Client: What surface does this antibody Fv cover on its target, a DUF3263 domain-containing protein from Nocardioidaceae?

Target: MHGPEDQLSDLDREILAFEEDWVSHAGTKDEAVRARFDLTPTGYHQLLNRLIDLPAAEAHAPRLVRRLRRRRTARHEERSARRSATS

Starting design: VH: EVQLVESGGGVVQPGGSLRLSCVASGFTLSDYAMNWVRQAPGKGLEWVAFVGRGGKPKYYAESVRGRFTISRDDSKNTVFLQMDSLRPEDTAIYYCAKISSKDLDNISKLPFDHWGQGTLVTVSS VL: QSALTQPASVSGSPGQSITISCTGTTSDLGYALGISWYQQHPGKAPKAIIFDVSKRPSGISNRFSGSKFGNTASLTISGLQAEDEADYYCAAFFDLSYILFGGGTKVTVL

Consultant: It covers the N-terminal tail, the helix face bearing L11, and a stretch from F37 to L54 that mixes loop and helix. I label binder residues heavy or light, numbered sequentially along each chain; unlabelled residues are the target's. Every structure and binding effect here comes from computation, with nothing measured.

Client: As a first step, do heavy K56R, heavy S108G and light D95T compromise recognition?

Consultant: Yes, predicted recognition suffers, and the variant cannot be placed reliably. Both heavy positions only graze the target, whereas light D95 in CDR-L3 hydrogen-bonds to S9 and pairs with R50. Any of the mutations could be responsible.

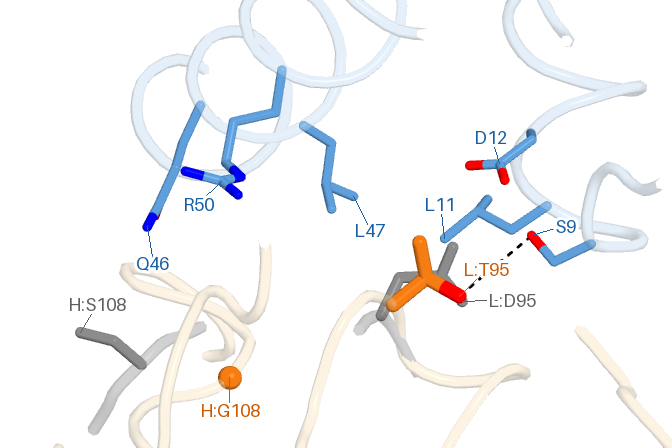
Light D95T and heavy S108G near S9, D12, Q46 and R50, with old side chains gray, new ones orange and target residues blue. Each close-up shows one of several predicted models, with close polar atoms joined by dashes; the description keeps to bonds found in a majority of the models.

Client: Is light D28L with light D95N worth pursuing?

Consultant: Yes, it is predicted to bind better and becomes the current lead. Light L28 in CDR-L1 rests against P4, which the aspartate only brushed. Light N95 gives up the R50 salt bridge but hydrogen-bonds to D12, where the aspartate faced a like charge. Either change could help.

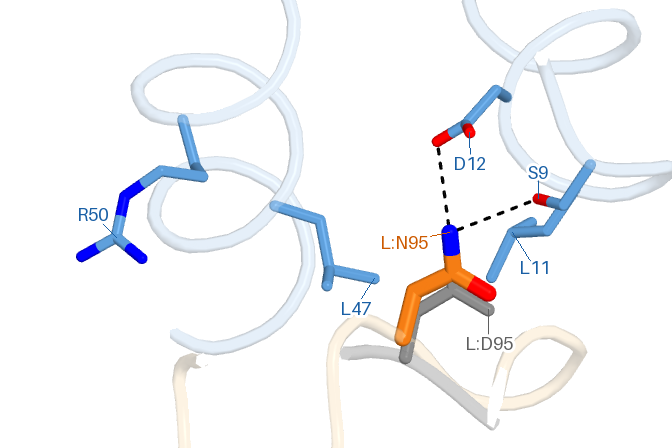
Light D95N beside S9, L11, D12 and R50.

Client: Will the target be held less tightly after heavy K56S?

Consultant: No, about equally tightly in the model, so the current lead stays. This CDR-H2 lysine hardly reaches D38, and serine makes no lasting contact. Some neighboring contacts loosen without evident cost.

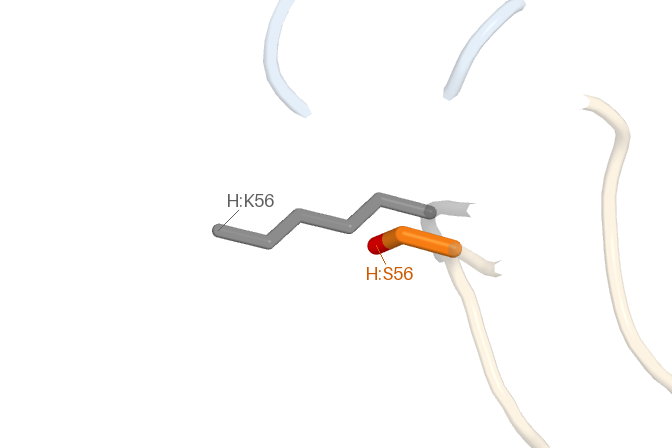
Heavy K56S, with no target residue close enough to draw.

Client: What would you anticipate from heavy D105N?

Consultant: A predicted decline, so we keep aspartate. This CDR-H3 position still hydrogen-bonds to T40 but loses its backbone bond to G43. The negative charge may suit the start of that helix, where backbone NH groups are typically exposed.

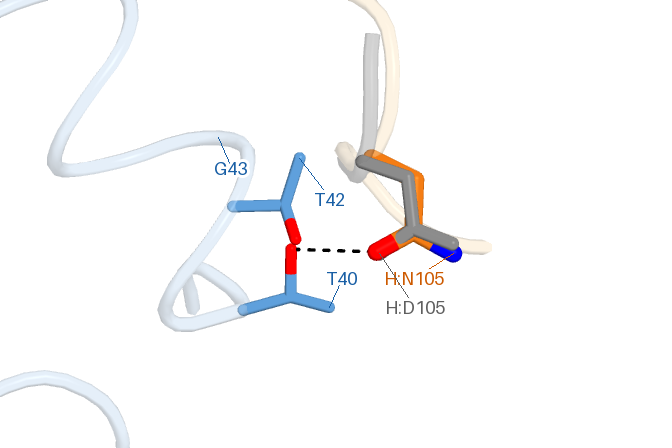
Heavy D105N beside T40, T42 and G43.

Client: Do heavy I107A, light F94V and light Y98E make a better or worse binder?

Consultant: A far worse one by prediction, with no dependable binding arrangement. In the current lead, heavy I107 covers Q46 and L47, while both CDR-L3 rings lie against P4. Shrinking or charging these side chains together probably removes too much nonpolar contact.

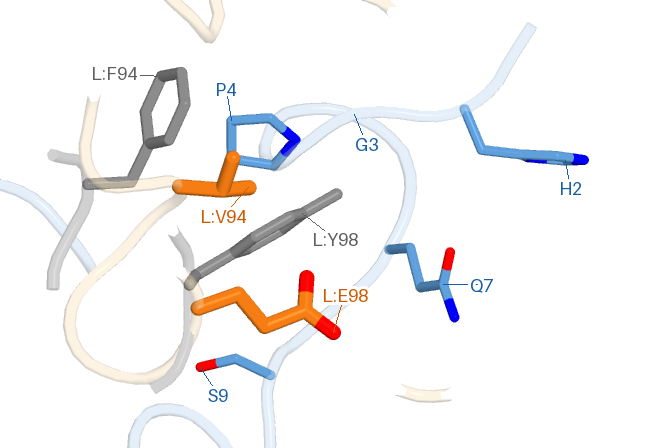
Light Y98E and F94V near G3, P4 and S9, overlaid on the earlier design's pose.

Client: Does heavy P111V compromise recognition?

Consultant: No, computed recognition improves, and this becomes the current lead. Neither residue steadily touches the target, so the contacts don't explain it. Replacing proline might let CDR-H3 settle differently.

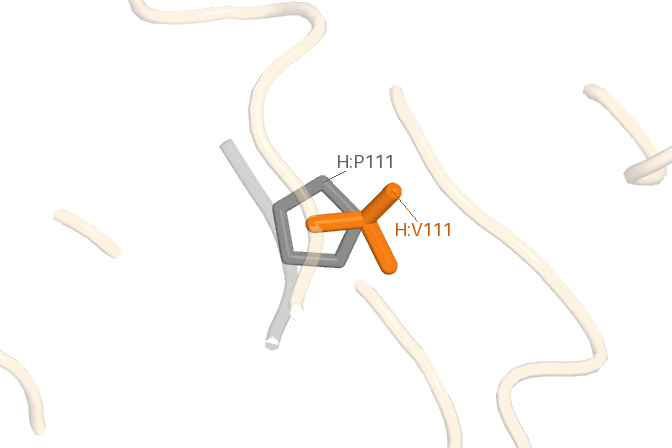
Heavy P111V, with no target residue near enough to show.

Client: Is light Y98R worth pursuing?

Consultant: Not for binding, which is predicted to stay similar. Arginine keeps the P4 and S9 contacts, loses G3, and hydrogen-bonds to the backbone of Q7 instead of H2. The tail seems to accept either long side chain. Tyrosine stays.

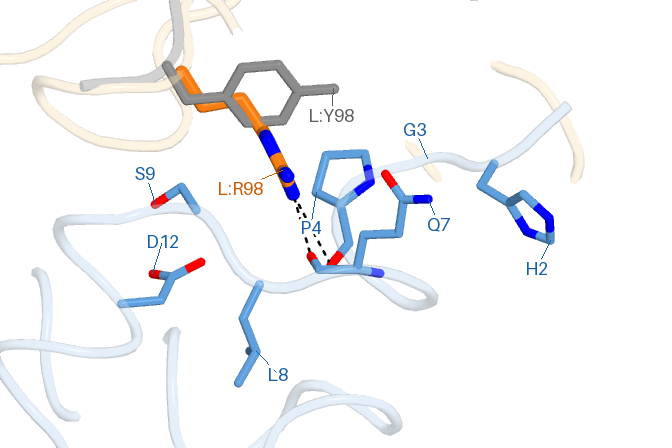
Light Y98R along H2, P4, Q7 and S9.

Client: Will binding loosen with heavy R53M and light F94L?

Consultant: Yes, sharply in the model, which finds no convincing complex. Methionine cannot reproduce the salt bridge from heavy R53 in CDR-H2 to D38, and leucine removes a ring from P4. Their effects cannot be separated.

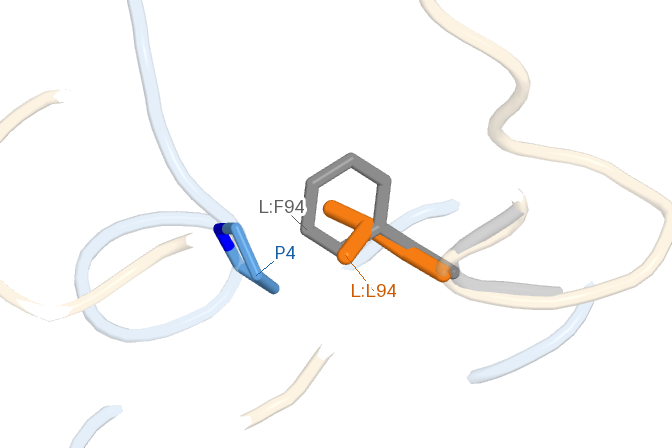
Light F94L near P4, overlaid on the earlier design's pose.

Client: What should I expect from heavy D105S plus light Y98I?

Consultant: A large predicted decline. Serine still touches T40. Isoleucine retains P4 and S9 but loses G3 and the bond to H2, and light S97 releases the L11 backbone. Losing the aspartate's charge may contribute, as with heavy D105N, though this step doesn't isolate it.

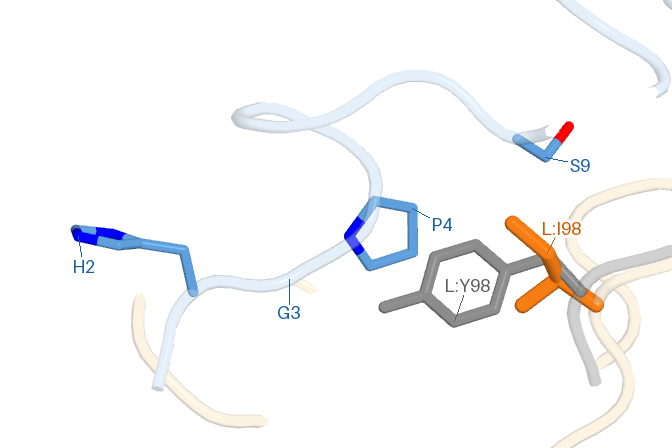
Light Y98I beside H2, G3, P4 and S9.

Client: Is the binder better or worse with heavy G52A?

Consultant: Better, as computed, making it the current lead. Glycine in CDR-H2 scarcely meets D38, while alanine sits against it. The added methyl probably fills a small gap.

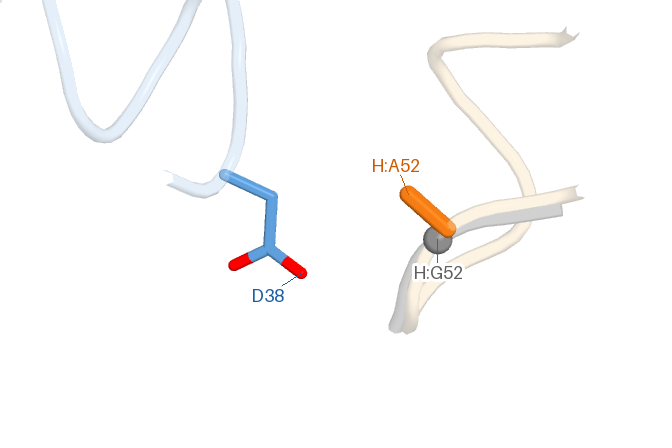
Heavy G52A next to D38.

Client: Do heavy A33Y, heavy I99D and light L96I compromise recognition?

Consultant: No, predicted recognition improves, and all are carried forward. Heavy Y33 in CDR-H1 reaches D38, which alanine could not, and hydrogen-bonds to its backbone. Light I96 adds L39 to its L11 contact, while heavy position 99 stays off the target. Elsewhere, heavy Y59 gains E14 and heavy L104 lets go of L39. The credit belongs to the set.

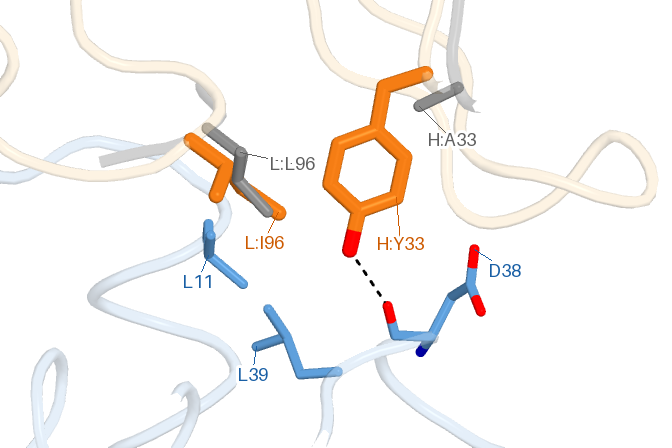
Light L96I and heavy A33Y with L11, D38 and L39.

Client: Is heavy N106R with heavy I107R worth pursuing?

Consultant: No, modelled binding is far worse, with no trustworthy placement. Both original CDR-H3 residues hydrogen-bond to Q46, and the isoleucine also covers G43 and L47. Long, charged arginines probably fit this snug helix face poorly.

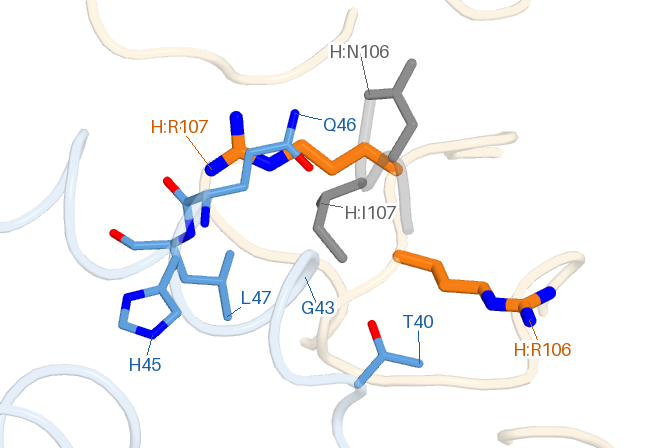
Heavy N106R and I107R near G43, Q46 and L47, overlaid on the earlier design's pose.

Client: Will the target be bound less tightly after light L33F and light L100D?

Consultant: No, predicted binding is comparable, and the current lead stands. In CDR-L1, phenylalanine keeps L47 and R50 and adds Q46, although light N95 loses L47. Light D100 drops only faint contacts with H2 and G3.

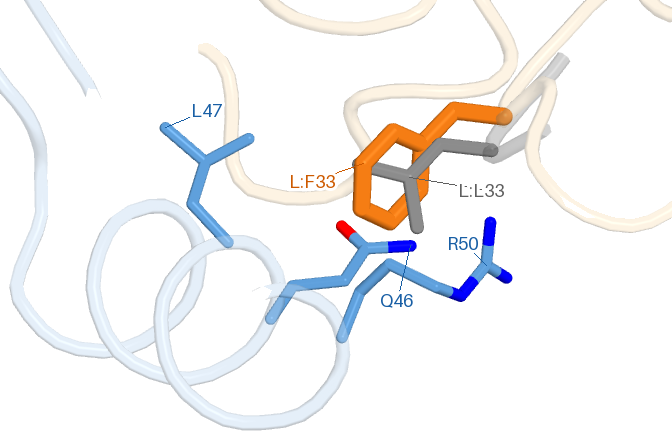
Light L33F against Q46, L47 and R50.

Client: What outcome do you anticipate for light N95K?

Consultant: A steep predicted decline, leaving the binding arrangement uncertain. Asparagine bonds to S9 and D12 while touching L11 and L47. Lysine might seem a good partner for D12, but is probably too long here and brings positive charge near R50.

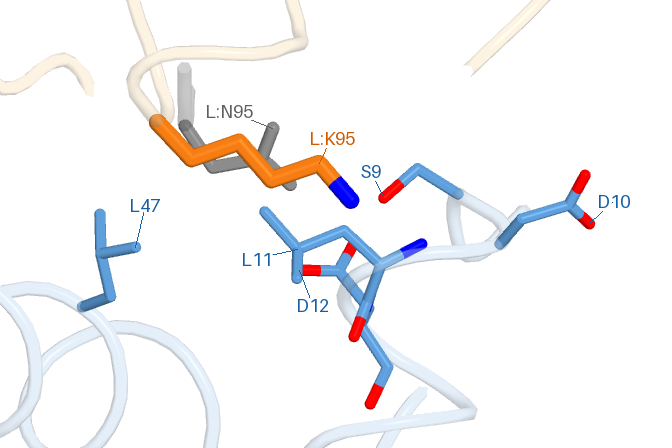
Light N95K among S9, L11, D12 and L47, overlaid on the earlier design's pose.

Client: Do heavy S108F, light G30A and light F94Y give a better or worse binder?

Consultant: A worse one in the model. Heavy F108 gains contact with Q46 and R50, light A30 still only skims R50, and light Y94 keeps P4. However, heavy N106 loses its Q46 bond and light Y98 loses G3, suggesting the added bulk displaces neighbors.

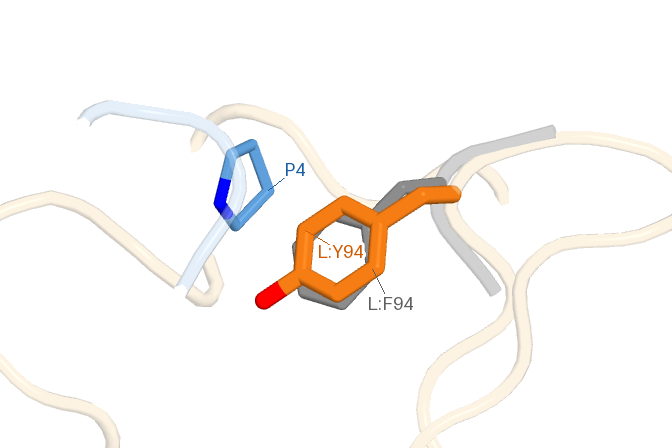
Light F94Y beside P4.

Client: Does heavy P57Y compromise recognition?

Consultant: Yes, according to the prediction. Tyrosine in CDR-H2 bonds to the A35 and R36 backbone but abandons proline's contact with F37. Light Y31 also loses its R50 bond, though light F94 gains one. The new bonds apparently don't repay the losses.

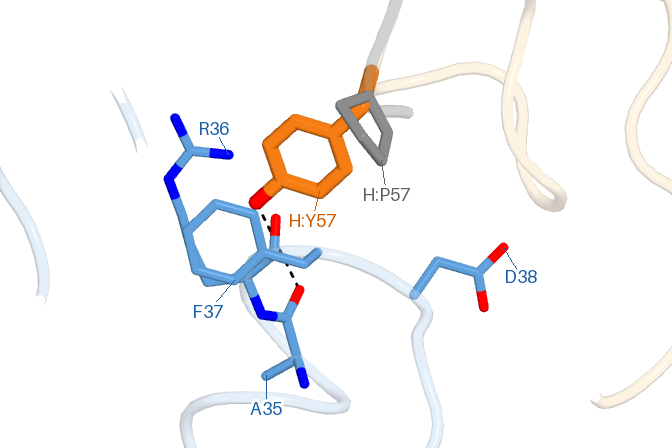
Heavy P57Y near A35, R36 and F37.

Client: Is heavy Y59P with light S27Q worth pursuing?

Consultant: No, it is expected to bind far worse. Light Q27 preserves the backbone bond to E5, but heavy P59 in CDR-H2 loses all the tyrosine's contacts with D10, L11 and E14. That makes proline the likelier cause.

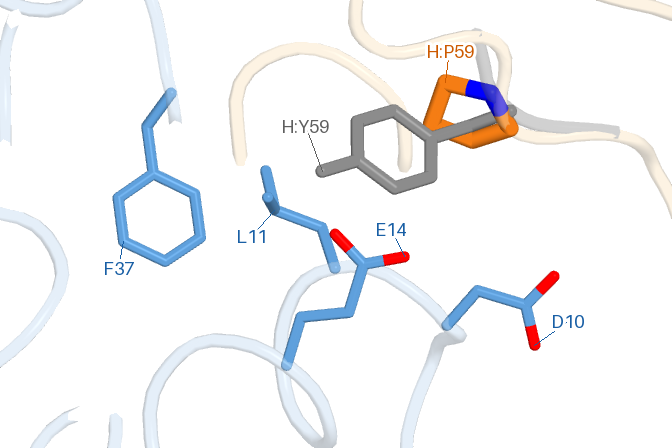
Heavy Y59P near D10, L11 and E14.

Client: Will binding be less tight after light S97F?

Consultant: Yes, computed binding weakens. Serine only brushes L11, whereas phenylalanine presses on S9 and L11. Meanwhile light N95 loses its D12 bond and light Y98 its G3 bond, so the ring may crowd CDR-L3.

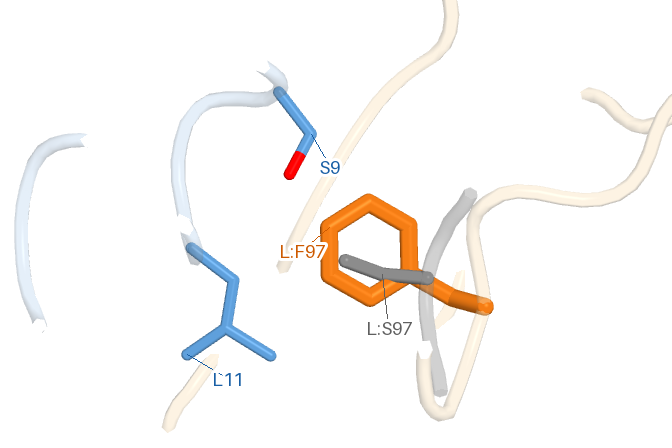
Light S97F against S9 and L11.

Client: Which design is best overall?

Consultant: The one carrying heavy A33Y, G52A, I99D and P111V with light D28L, D95N and L96I. It is predicted to bind far better than the start, with a confidently modelled interface.

Final design: VH: EVQLVESGGGVVQPGGSLRLSCVASGFTLSDYYMNWVRQAPGKGLEWVAFVARGGKPKYYAESVRGRFTISRDDSKNTVFLQMDSLRPEDTAIYYCAKDSSKDLDNISKLVFDHWGQGTLVTVSS VL: QSALTQPASVSGSPGQSITISCTGTTSLLGYALGISWYQQHPGKAPKAIIFDVSKRPSGISNRFSGSKFGNTASLTISGLQAEDEADYYCAAFFNISYILFGGGTKVTVL

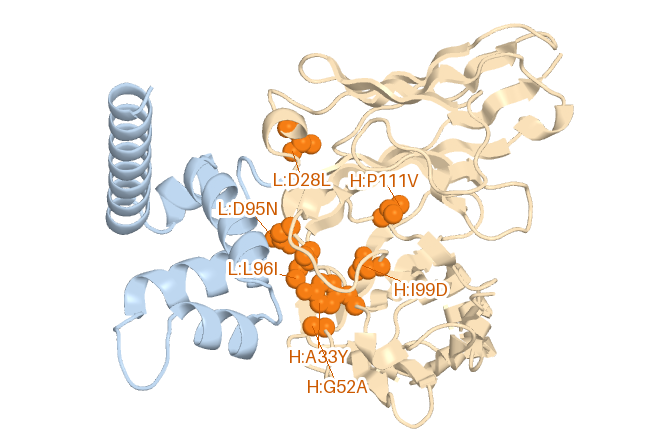
The whole final complex, target pale blue and binder pale orange, with side chains that differ from the start as orange spheres.

Client: So what does this target want from a binder?

Consultant: The predictions favor surrounding D38 with a small heavy A52, an aromatic heavy Y33 and a positive heavy R53. They favor heavy P57 against F37, heavy Y59 across D10, L11 and E14, and acidic heavy D105 by T40. The Q46 and L47 face suits polar heavy N106 beside hydrophobic heavy I107.

On the light chain, they favor compact, neutral N95 between S9 and D12, aliphatic I96 against L11 and L39, and L28, F94 and Y98 around P4, with arginine tolerated at light 98. Several of these preferences rest on grouped mutations and are less certain.

They disfavor lysine at light 95, paired arginines at heavy 106 and 107, neutralizing heavy D105, and large rings at heavy 57 or light 97, where new contacts come at the expense of existing ones.